A minibinder against a bacterial threonyl-tRNA synthetase editing domain

A tryptophan, its broad indole ring projecting from a beta strand, is the most distinctive residue of this site. It belongs to a bacterial protein containing a threonyl-tRNA synthetase editing domain, the target here for an 84-residue minibinder. All structures and statements about binding below come from calculation, not from experiment.

Target sequence: MRLLMLHVDAFTCTITQKGRSPITEMPSTPSMHIDDGLLVLANAEDGDEADSDGVAERVAQEIRRLASQLKLREVMLLPFAHLFADPAPPEAALSILEAAAADLRSGGLRVERPPFGWFHTWDLQAKGHPLSRVARTVRPAGATAPQPRPENRSSRTHVSGQPRGSS

Starting binder: GEPFEVTFEPVPGSPIERRQFRVRTRRSVDSSSVLEAEIRELDGTLAARVTARGSLRIRARVMARLLRRFPEYPIRVLAEFEVR

A model of the two together, with the target as the first chain:
């Protein structure tokens, strides 16, 4: 699963219409909102379904770590399969996010999770500071691909906190 | 509503002027399945150009490009996405 985590001044999403996903959740409210919080755009990847519980645990750990560093109490956990090529099955994406949200809530965070399979309008007000835009990759257990570095890669000095790998 | 509006707002107390971008999306000349988006400042200056397959992916790439290009500035994004 790949995460893009944004420290926002505010984020509002409002349901407009049912999407084209084979899975749709029943909405409980027409809109959701966070202030001074963490917007987490989560892209489940092909292969995450092999260890959905382990991926969810590590996702929750990454989110909790950044929220603690920024002293945030509000999280918007949003499935966002639009940035990367190889999405997981919708059922796996939903299962991972449900488990991660439950874990984060048990740790005392207020977690909003927009209903899967719906179109929403967004009003996103992202902050601009060194920790306001953080990307992470979380892998399923046993997803070990050799990561040789055949060339000089300075990315470990320039791209801190972004994992290097293939899936 | 127009789903593609990105506004840069200055940090409070910053001398930086408010920046706004306009995004225009069209089908690529080379392939009808590929979309091309031009990201322009309000004065018409080309800031970036991105391509993708499908309207949701092109919107996501526009947002990601602006986030990456201007990491020190707050960004306001007004858009529509399928949550999936």
């Amino acid at each position: 699963m790949r995460l893009l985590m944004l420290h926002v001044d505010a984020f509002t999403c409002t349901i407009t219409q049912k999407g084209r996903s084979p899975i749709t959740e029943m909405p409980s409210t027409p809109s959701m909102h966070i202030d001074d919080g963490l917007l987490v755009l989560a892209n489940a990847e092909d292969g995450d379904e092999a260890d959905s519980d382990g991926v969810a645990e590590r996702v929750a750990q990454e989110i909790r770590r950044l929220a603690s560093q920024l002293k945030l109490r509000e999280v918007m956990l949003l499935p966002f399969a639009h940035l990367f090529a190889d999405p997981a099955p919708p059922e796996a994406a939903l299962s991972i996010l449900e488990a991660a949200a439950a874990d984060l809530r048990s740790g005392g965070l207020r977690v909003e999770r927009p209903p899967f399979g719906w179109f929403h309008t967004w009003d996103l007000q992202a902050k601009g500071h060194p920790l306001s835009r953080v990307a992470r990759t979380v892998r399923p257990a046993g997803a070990t691909a050799p990561q040789p570095r055949p060339e000089n890669r300075s990315s470990r000095t320039h791209v801190s906190g972004q994992p290097r790998g293939s899936s | 509503g127009e789903p593609f509006e990105v506004t840069f707002e200055p940090v409070p107390g910053s001398p930086i002027e408010r920046r706004q971008f306009r995004v225009r999306t069209r089908r690529s000349v080379d392939s009808s399945s590929v979309l091309e988006a031009e990201i322009r400042e309000l004065d018409g200056t080309l800031a970036a150009r991105v391509t993708a397959r499908g309207s949701l992916r092109i919107r996501a790439r526009v947002m990601a490009r602006l986030l990456r290009r201007f990491p020190e500035y707050p960004i306001r994004v007004l858009a529509e996405f399928e949550v999936r």

The tryptophan is target W122. The binder's fifth strand runs alongside it, pairing backbone to backbone with the target between G117 and A126. The binder's second helix lies against target F80, H82, L83 and W122, and the end of that helix and the following loop meet target R133. Each mutant is compared with the parent sequence, the best design up to that point. All replacements are in the binder.

With A60H/Y73M/A79V, computed binding goes down sharply, and no reliable pose emerges. In the parent, helix residue A60 fits against target F80, H82 and L83, loop residue Y73 bonds through its backbone to target R133, and strand residue A79 pairs with target W122. Histidine may be too large for the alanine's space, but the three effects cannot be separated.

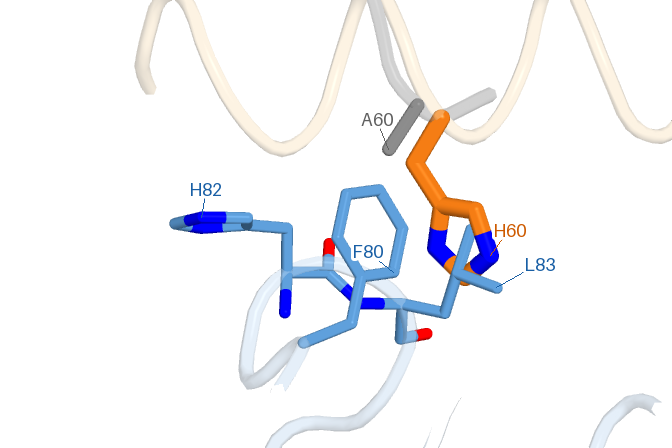
A60H overlaid on the parent's pose beside target F80, H82 and L83, with the old side chain gray, the new one orange and target residues blue. Dashes in these pictures mark polar contacts in a single prediction; the description keeps to bonds found in a majority of the models.

M63K/I75V/E82D is far inferior by the score, and its placement is uncertain. The parent's helix residue M63 rests on target F80 and W122, an unwelcoming setting for a charged lysine. On the strand, I75 pairs with target A126, while E82 hydrogen-bonds to the backbone of target R20 and S21. Aspartate, one carbon shorter, might not reach that loop.

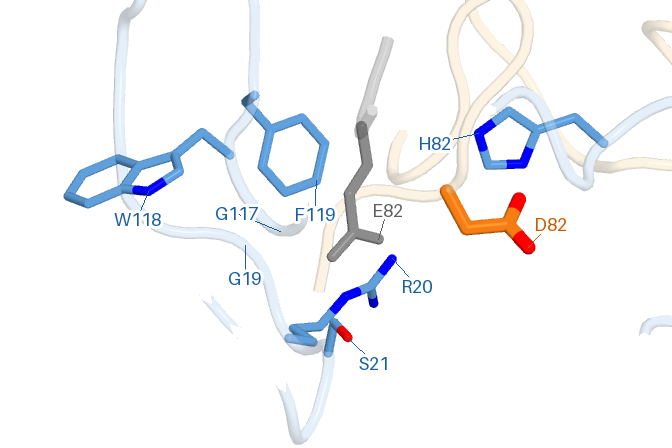
E82D superimposed on the parent's pose, with target G19, R20, S21, H82 and F119.

For L56E/R84I, predicted affinity is higher. Helix residue L56 lay against target H82 and F119; glutamate gives up F119 but adds a hydrogen bond to H82. At the strand's end, isoleucine keeps the arginine's contacts with target H82 and F116 and its backbone bonds to P79 and A81, though not to F80. Binder E80 also gains contact with target T121. A polar partner for the histidine and a nonpolar neighbor for F116 are both plausible benefits, and the pair is carried forward.

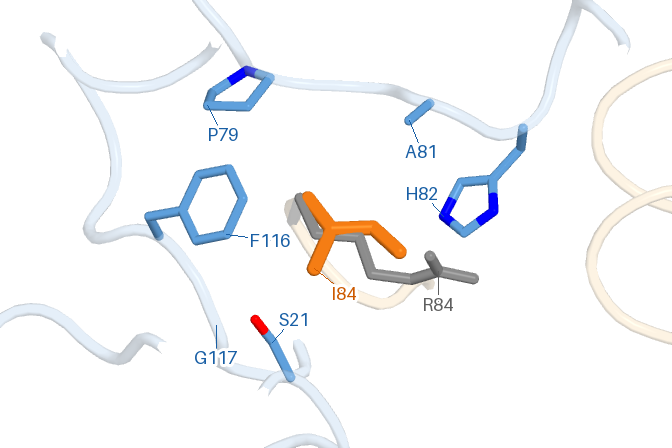
R84I among target S21, P79, A81, H82, F116 and G117.

E72D/I84Q is predicted to impair binding. Loop position 72 only grazes target G128 and H129 with either acid. Glutamine at 84 leaves target H82 and F116, contacting P79, A81 and P90 and bonding to the backbone of A88. The pose shifts, and binder M63 loses target F80. The new polar contacts apparently fail to repay those surrendered.

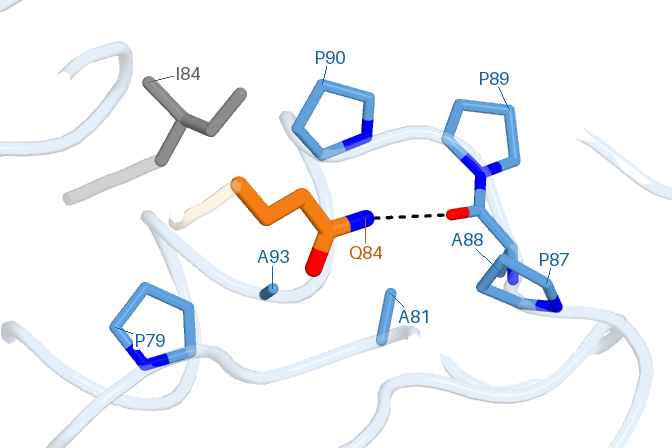
I84Q with target P79, A81, P87, A88, P89, P90 and A93.

Computed binding goes down steeply with E56M/V83P. Methionine still touches target H82 but lacks the hydrogen bond. Strand residue V83 had nestled against target L78, P79 and H120 and paired with G117 and W118; proline retains only a contact with W118. The binder moves, and its E82 loses the bond to target S21. Proline has no amide hydrogen to donate, so broken strand pairing is a likely cause.

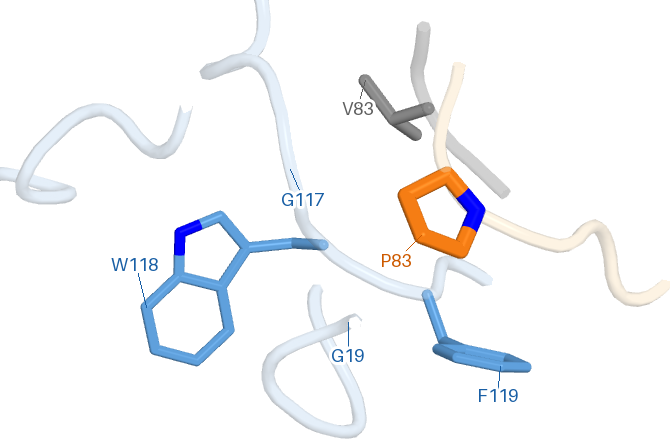
V83P, with the parent binder laid onto the new pose, near target G19, G117, W118 and F119.

L78K/V83T leaves predicted affinity about level, and the parent sequence stays. Lysine lies against target D123 as the binder's leucine did, without forming a salt bridge. Threonine, branched like valine and similar in size, preserves the contacts and backbone bonds of position 83 despite a shift in pose.

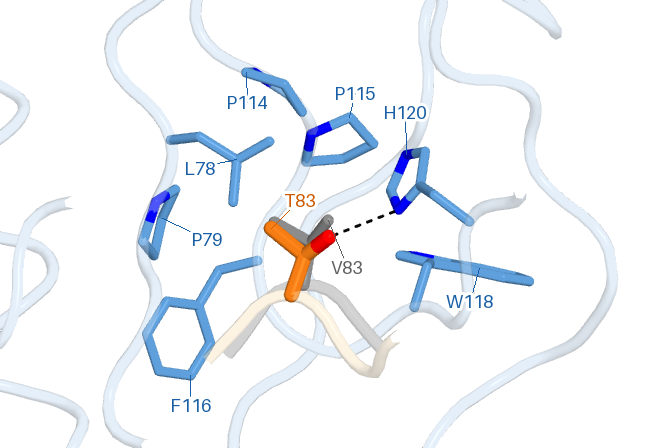
V83T beside target L78, P79, P114, P115, F116, W118 and H120.

Q20S/V77I/V83T is likewise equivalent by the score and is not adopted. Loop position 20 has no lasting contact with the target. Isoleucine at 77 keeps the strand pairing with target L124 but loses valine's packing against it. Threonine now adds hydrogen bonds to the backbone of target P115, G117 and W118, while in the shifted pose binder E80 loses packing against target T16 and T121. Gains and losses may cancel.

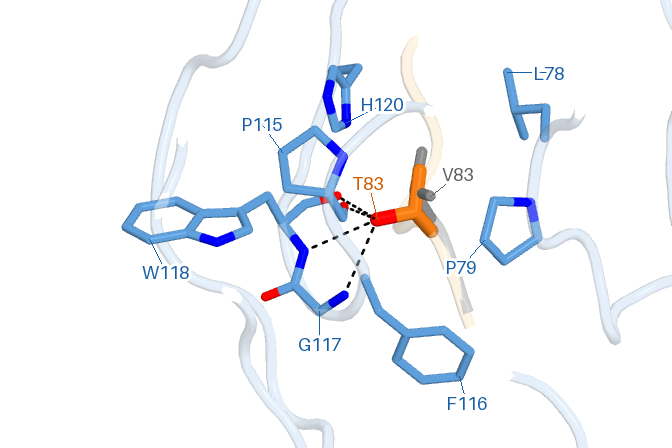
V83T with target L78, P79, P115, F116, G117, W118 and H120.

Predicted affinity is much lower for F70E/Y73D, which has no dependable pose. Both parent residues bond to target R133 through the backbone, which acids could in principle also do. The aromatic rings may instead support the shape of the binder's loop, something two nearby negative charges could disturb.

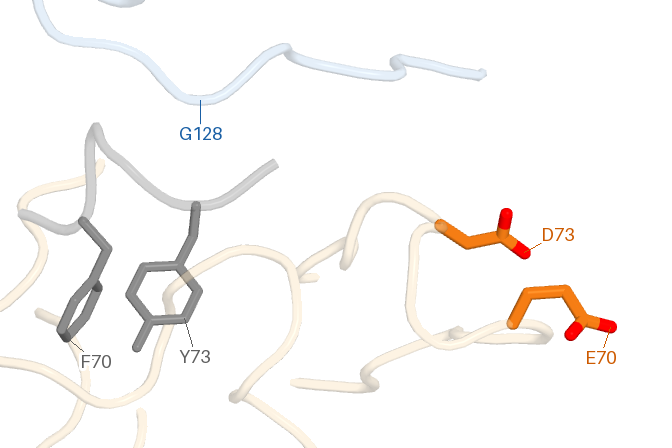
Y73D and F70E overlaid on the parent's pose near target G128.

R76G/F81L is predicted to impair binding severely, and the model cannot place it with confidence. Strand residue R76 had formed a salt bridge with target D123 and lain against Q125, while F81 packed against target F80 and W122 and paired with H120. Glycine tends to destabilize strands, and leucine offers less surface to an aromatic cluster; either could be responsible.

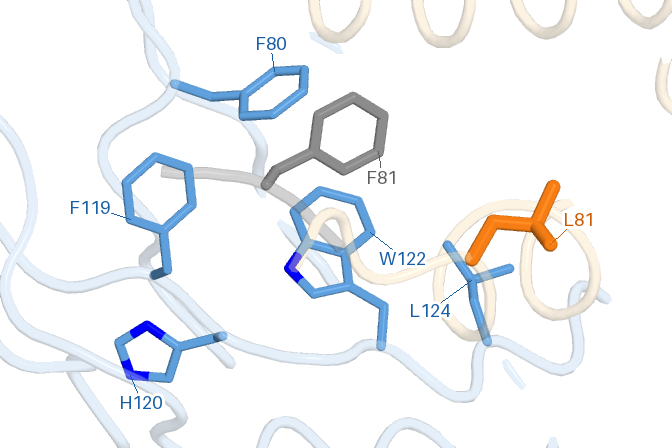
F81L set on the parent's pose among target F80, F119, H120, W122 and L124.

A60F/E82V is greatly inferior by the score, again without a trustworthy pose. Phenylalanine puts a large ring where alanine sat close to target F80 and H82. Valine cannot make the side-chain hydrogen bonds of binder E82 to target R20 and S21. Crowding and lost polar anchoring are both reasonable explanations.

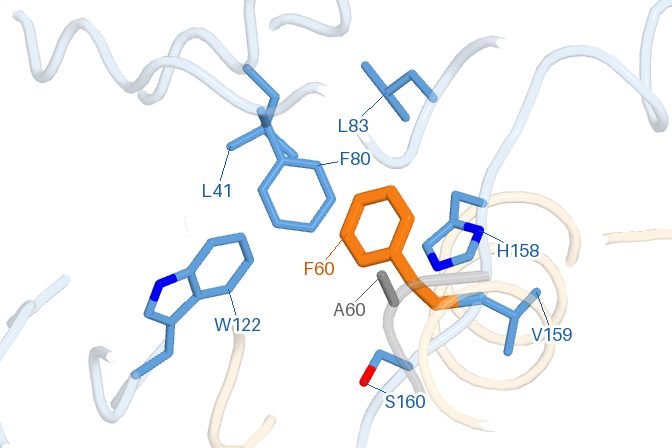
A60F with target L41, F80, L83, W122, H158, V159 and S160.

With I75G/E80N, computed binding goes down by a wide margin. Glycine still pairs with target A126, but asparagine loses the glutamate's hydrogen bond to target T16 and its packing on T16 and F119, keeping only T121. The pose shifts, separating binder M63 from target F80 and binder L67 from target L6. A looser strand and a shorter side chain may together unseat the helix.

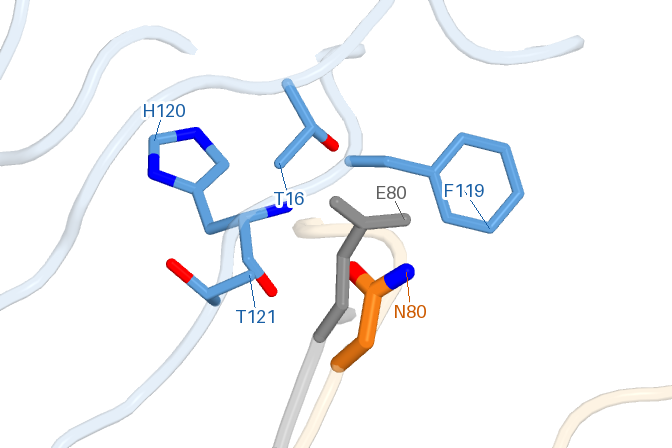
E80N next to target T16, F119, H120 and T121.

M63I/A64F/L67D has a far lower predicted affinity and no settled pose. All three positions lie on the helix, where M63 contacted target F80 and W122, A64 brushed target L4 and L83, and L67 rested on target L6 and R133. Added bulk and a charge beside L6 probably spoil this largely nonpolar fit.

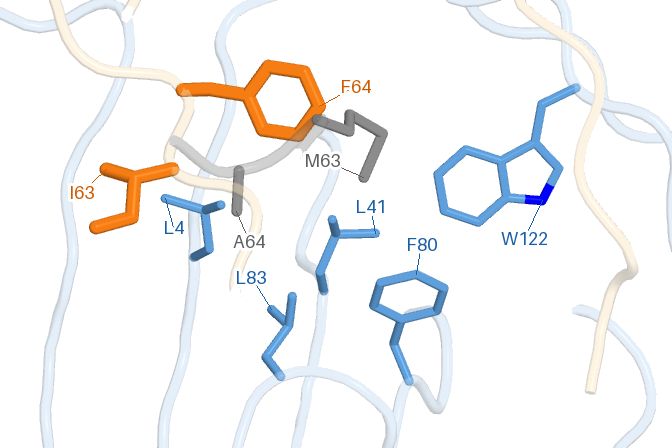
M63I and A64F superimposed on the parent's pose, with target L4, L41, F80, L83 and W122.

P15D/L42P/R76H is predicted to improve binding greatly and becomes the parent sequence. Position 15, in the first helix, and position 42, in a loop, make no steady target contact before or after. Histidine at 76 exchanges the salt bridge with target D123 for a hydrogen bond and packs against both D123 and Q125. Binder A60 and A64 settle onto target L83, while binder R57 and R68 lose contact with target H82 and L4, respectively. The helix may be better seated, but these contacts do not show which replacement is responsible.

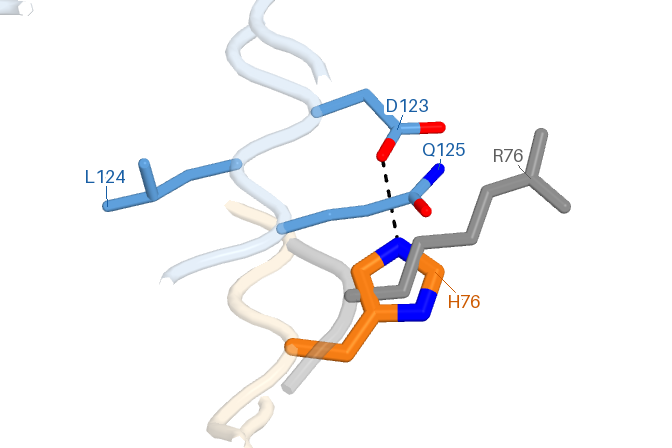
R76H alongside target D123, L124 and Q125.

Computed binding holds roughly steady with F21R/M63L/V77F, which is not retained. Loop position 21 stays clear of the target. Leucine at 63 only skims target L41 and W122, giving up methionine's packing on F80 and W122, while phenylalanine at 77 pairs and packs with target L124 as valine did. The larger ring might compensate, or the methionine's contacts may be dispensable.

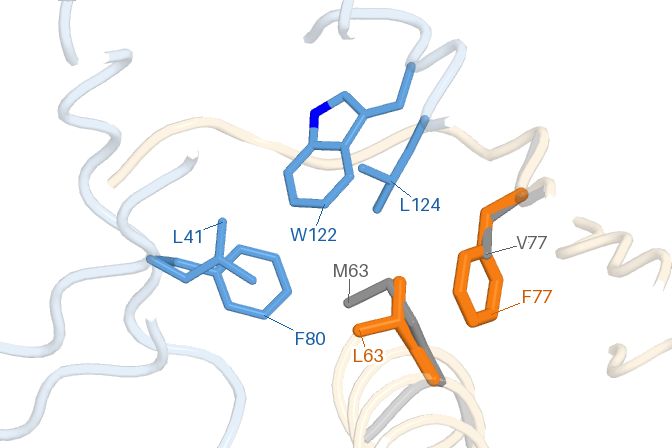
V77F and M63L with target L41, F80, W122 and L124.

R69F/H76L is comparable by the score, so the parent sequence stands. Helix position 69 has no regular target contact with either residue. Leucine at 76 keeps target Q125 but loses D123, and binder V83 gains contact with target P114. A polar bond to D123 therefore seems not to be essential.

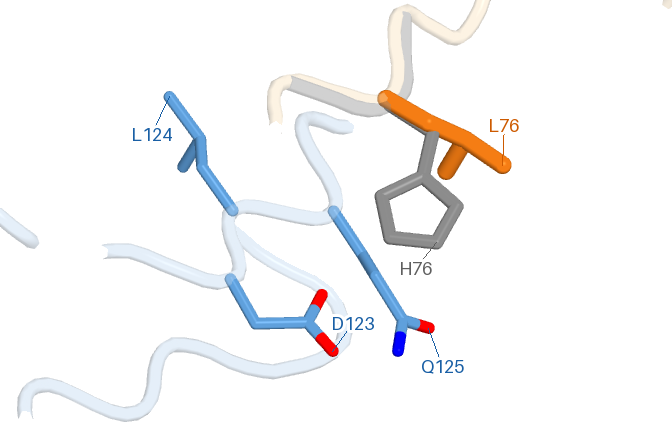
H76L beside target D123, L124 and Q125.

The best design overall is P15D/L42P/L56E/R76H/R84I. It is far superior to the starting binder by the score, and its interface is predicted with confidence.

Final binder: GEPFEVTFEPVPGSDIERRQFRVRTRRSVDSSSVLEAEIREPDGTLAARVTARGSERIRARVMARLLRRFPEYPIHVLAEFEVI

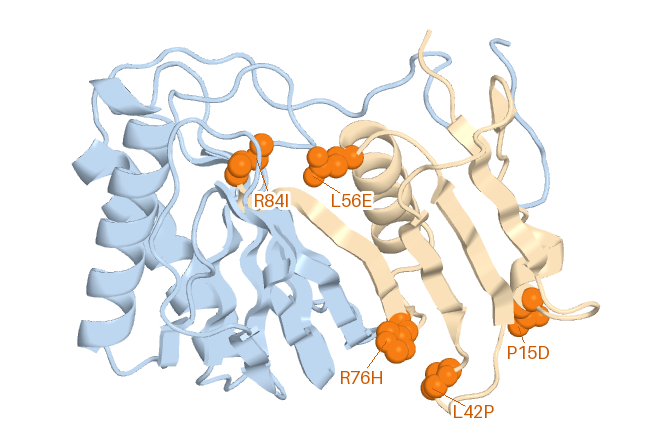
The final complex, with the target pale blue, the binder pale orange and side chains that differ from the start as orange spheres.

The predictions favor, above all, a continuous binder strand whose positions 75, 77, 79, 81 and 83 pair with target A126, L124, W122, H120 and G117/W118. Position 77 accepts valine, isoleucine or phenylalanine, position 83 valine or threonine, and position 76 histidine or leucine. The best design keeps F81 against target F80 and W122, E80 reaching target T16, and E82 reaching the backbone of target R20 and S21. It ends with a nonpolar I84 against target H82 and F116.

On the helix, the predictions favor a hydrogen-bonding glutamate at 56 for target H82, small residues at 60 and 64, and nonpolar ones at 63 and 67, followed by an aromatic-bearing loop whose backbone meets target R133. They disfavor glycine or proline in the pairing strand, shortened or nonpolar substitutes for E80 and E82, bulk at 60 and 64, and charge at 63, 67, 70 and 73. Because every mutant combines replacements, these preferences are inferences from the series as a whole.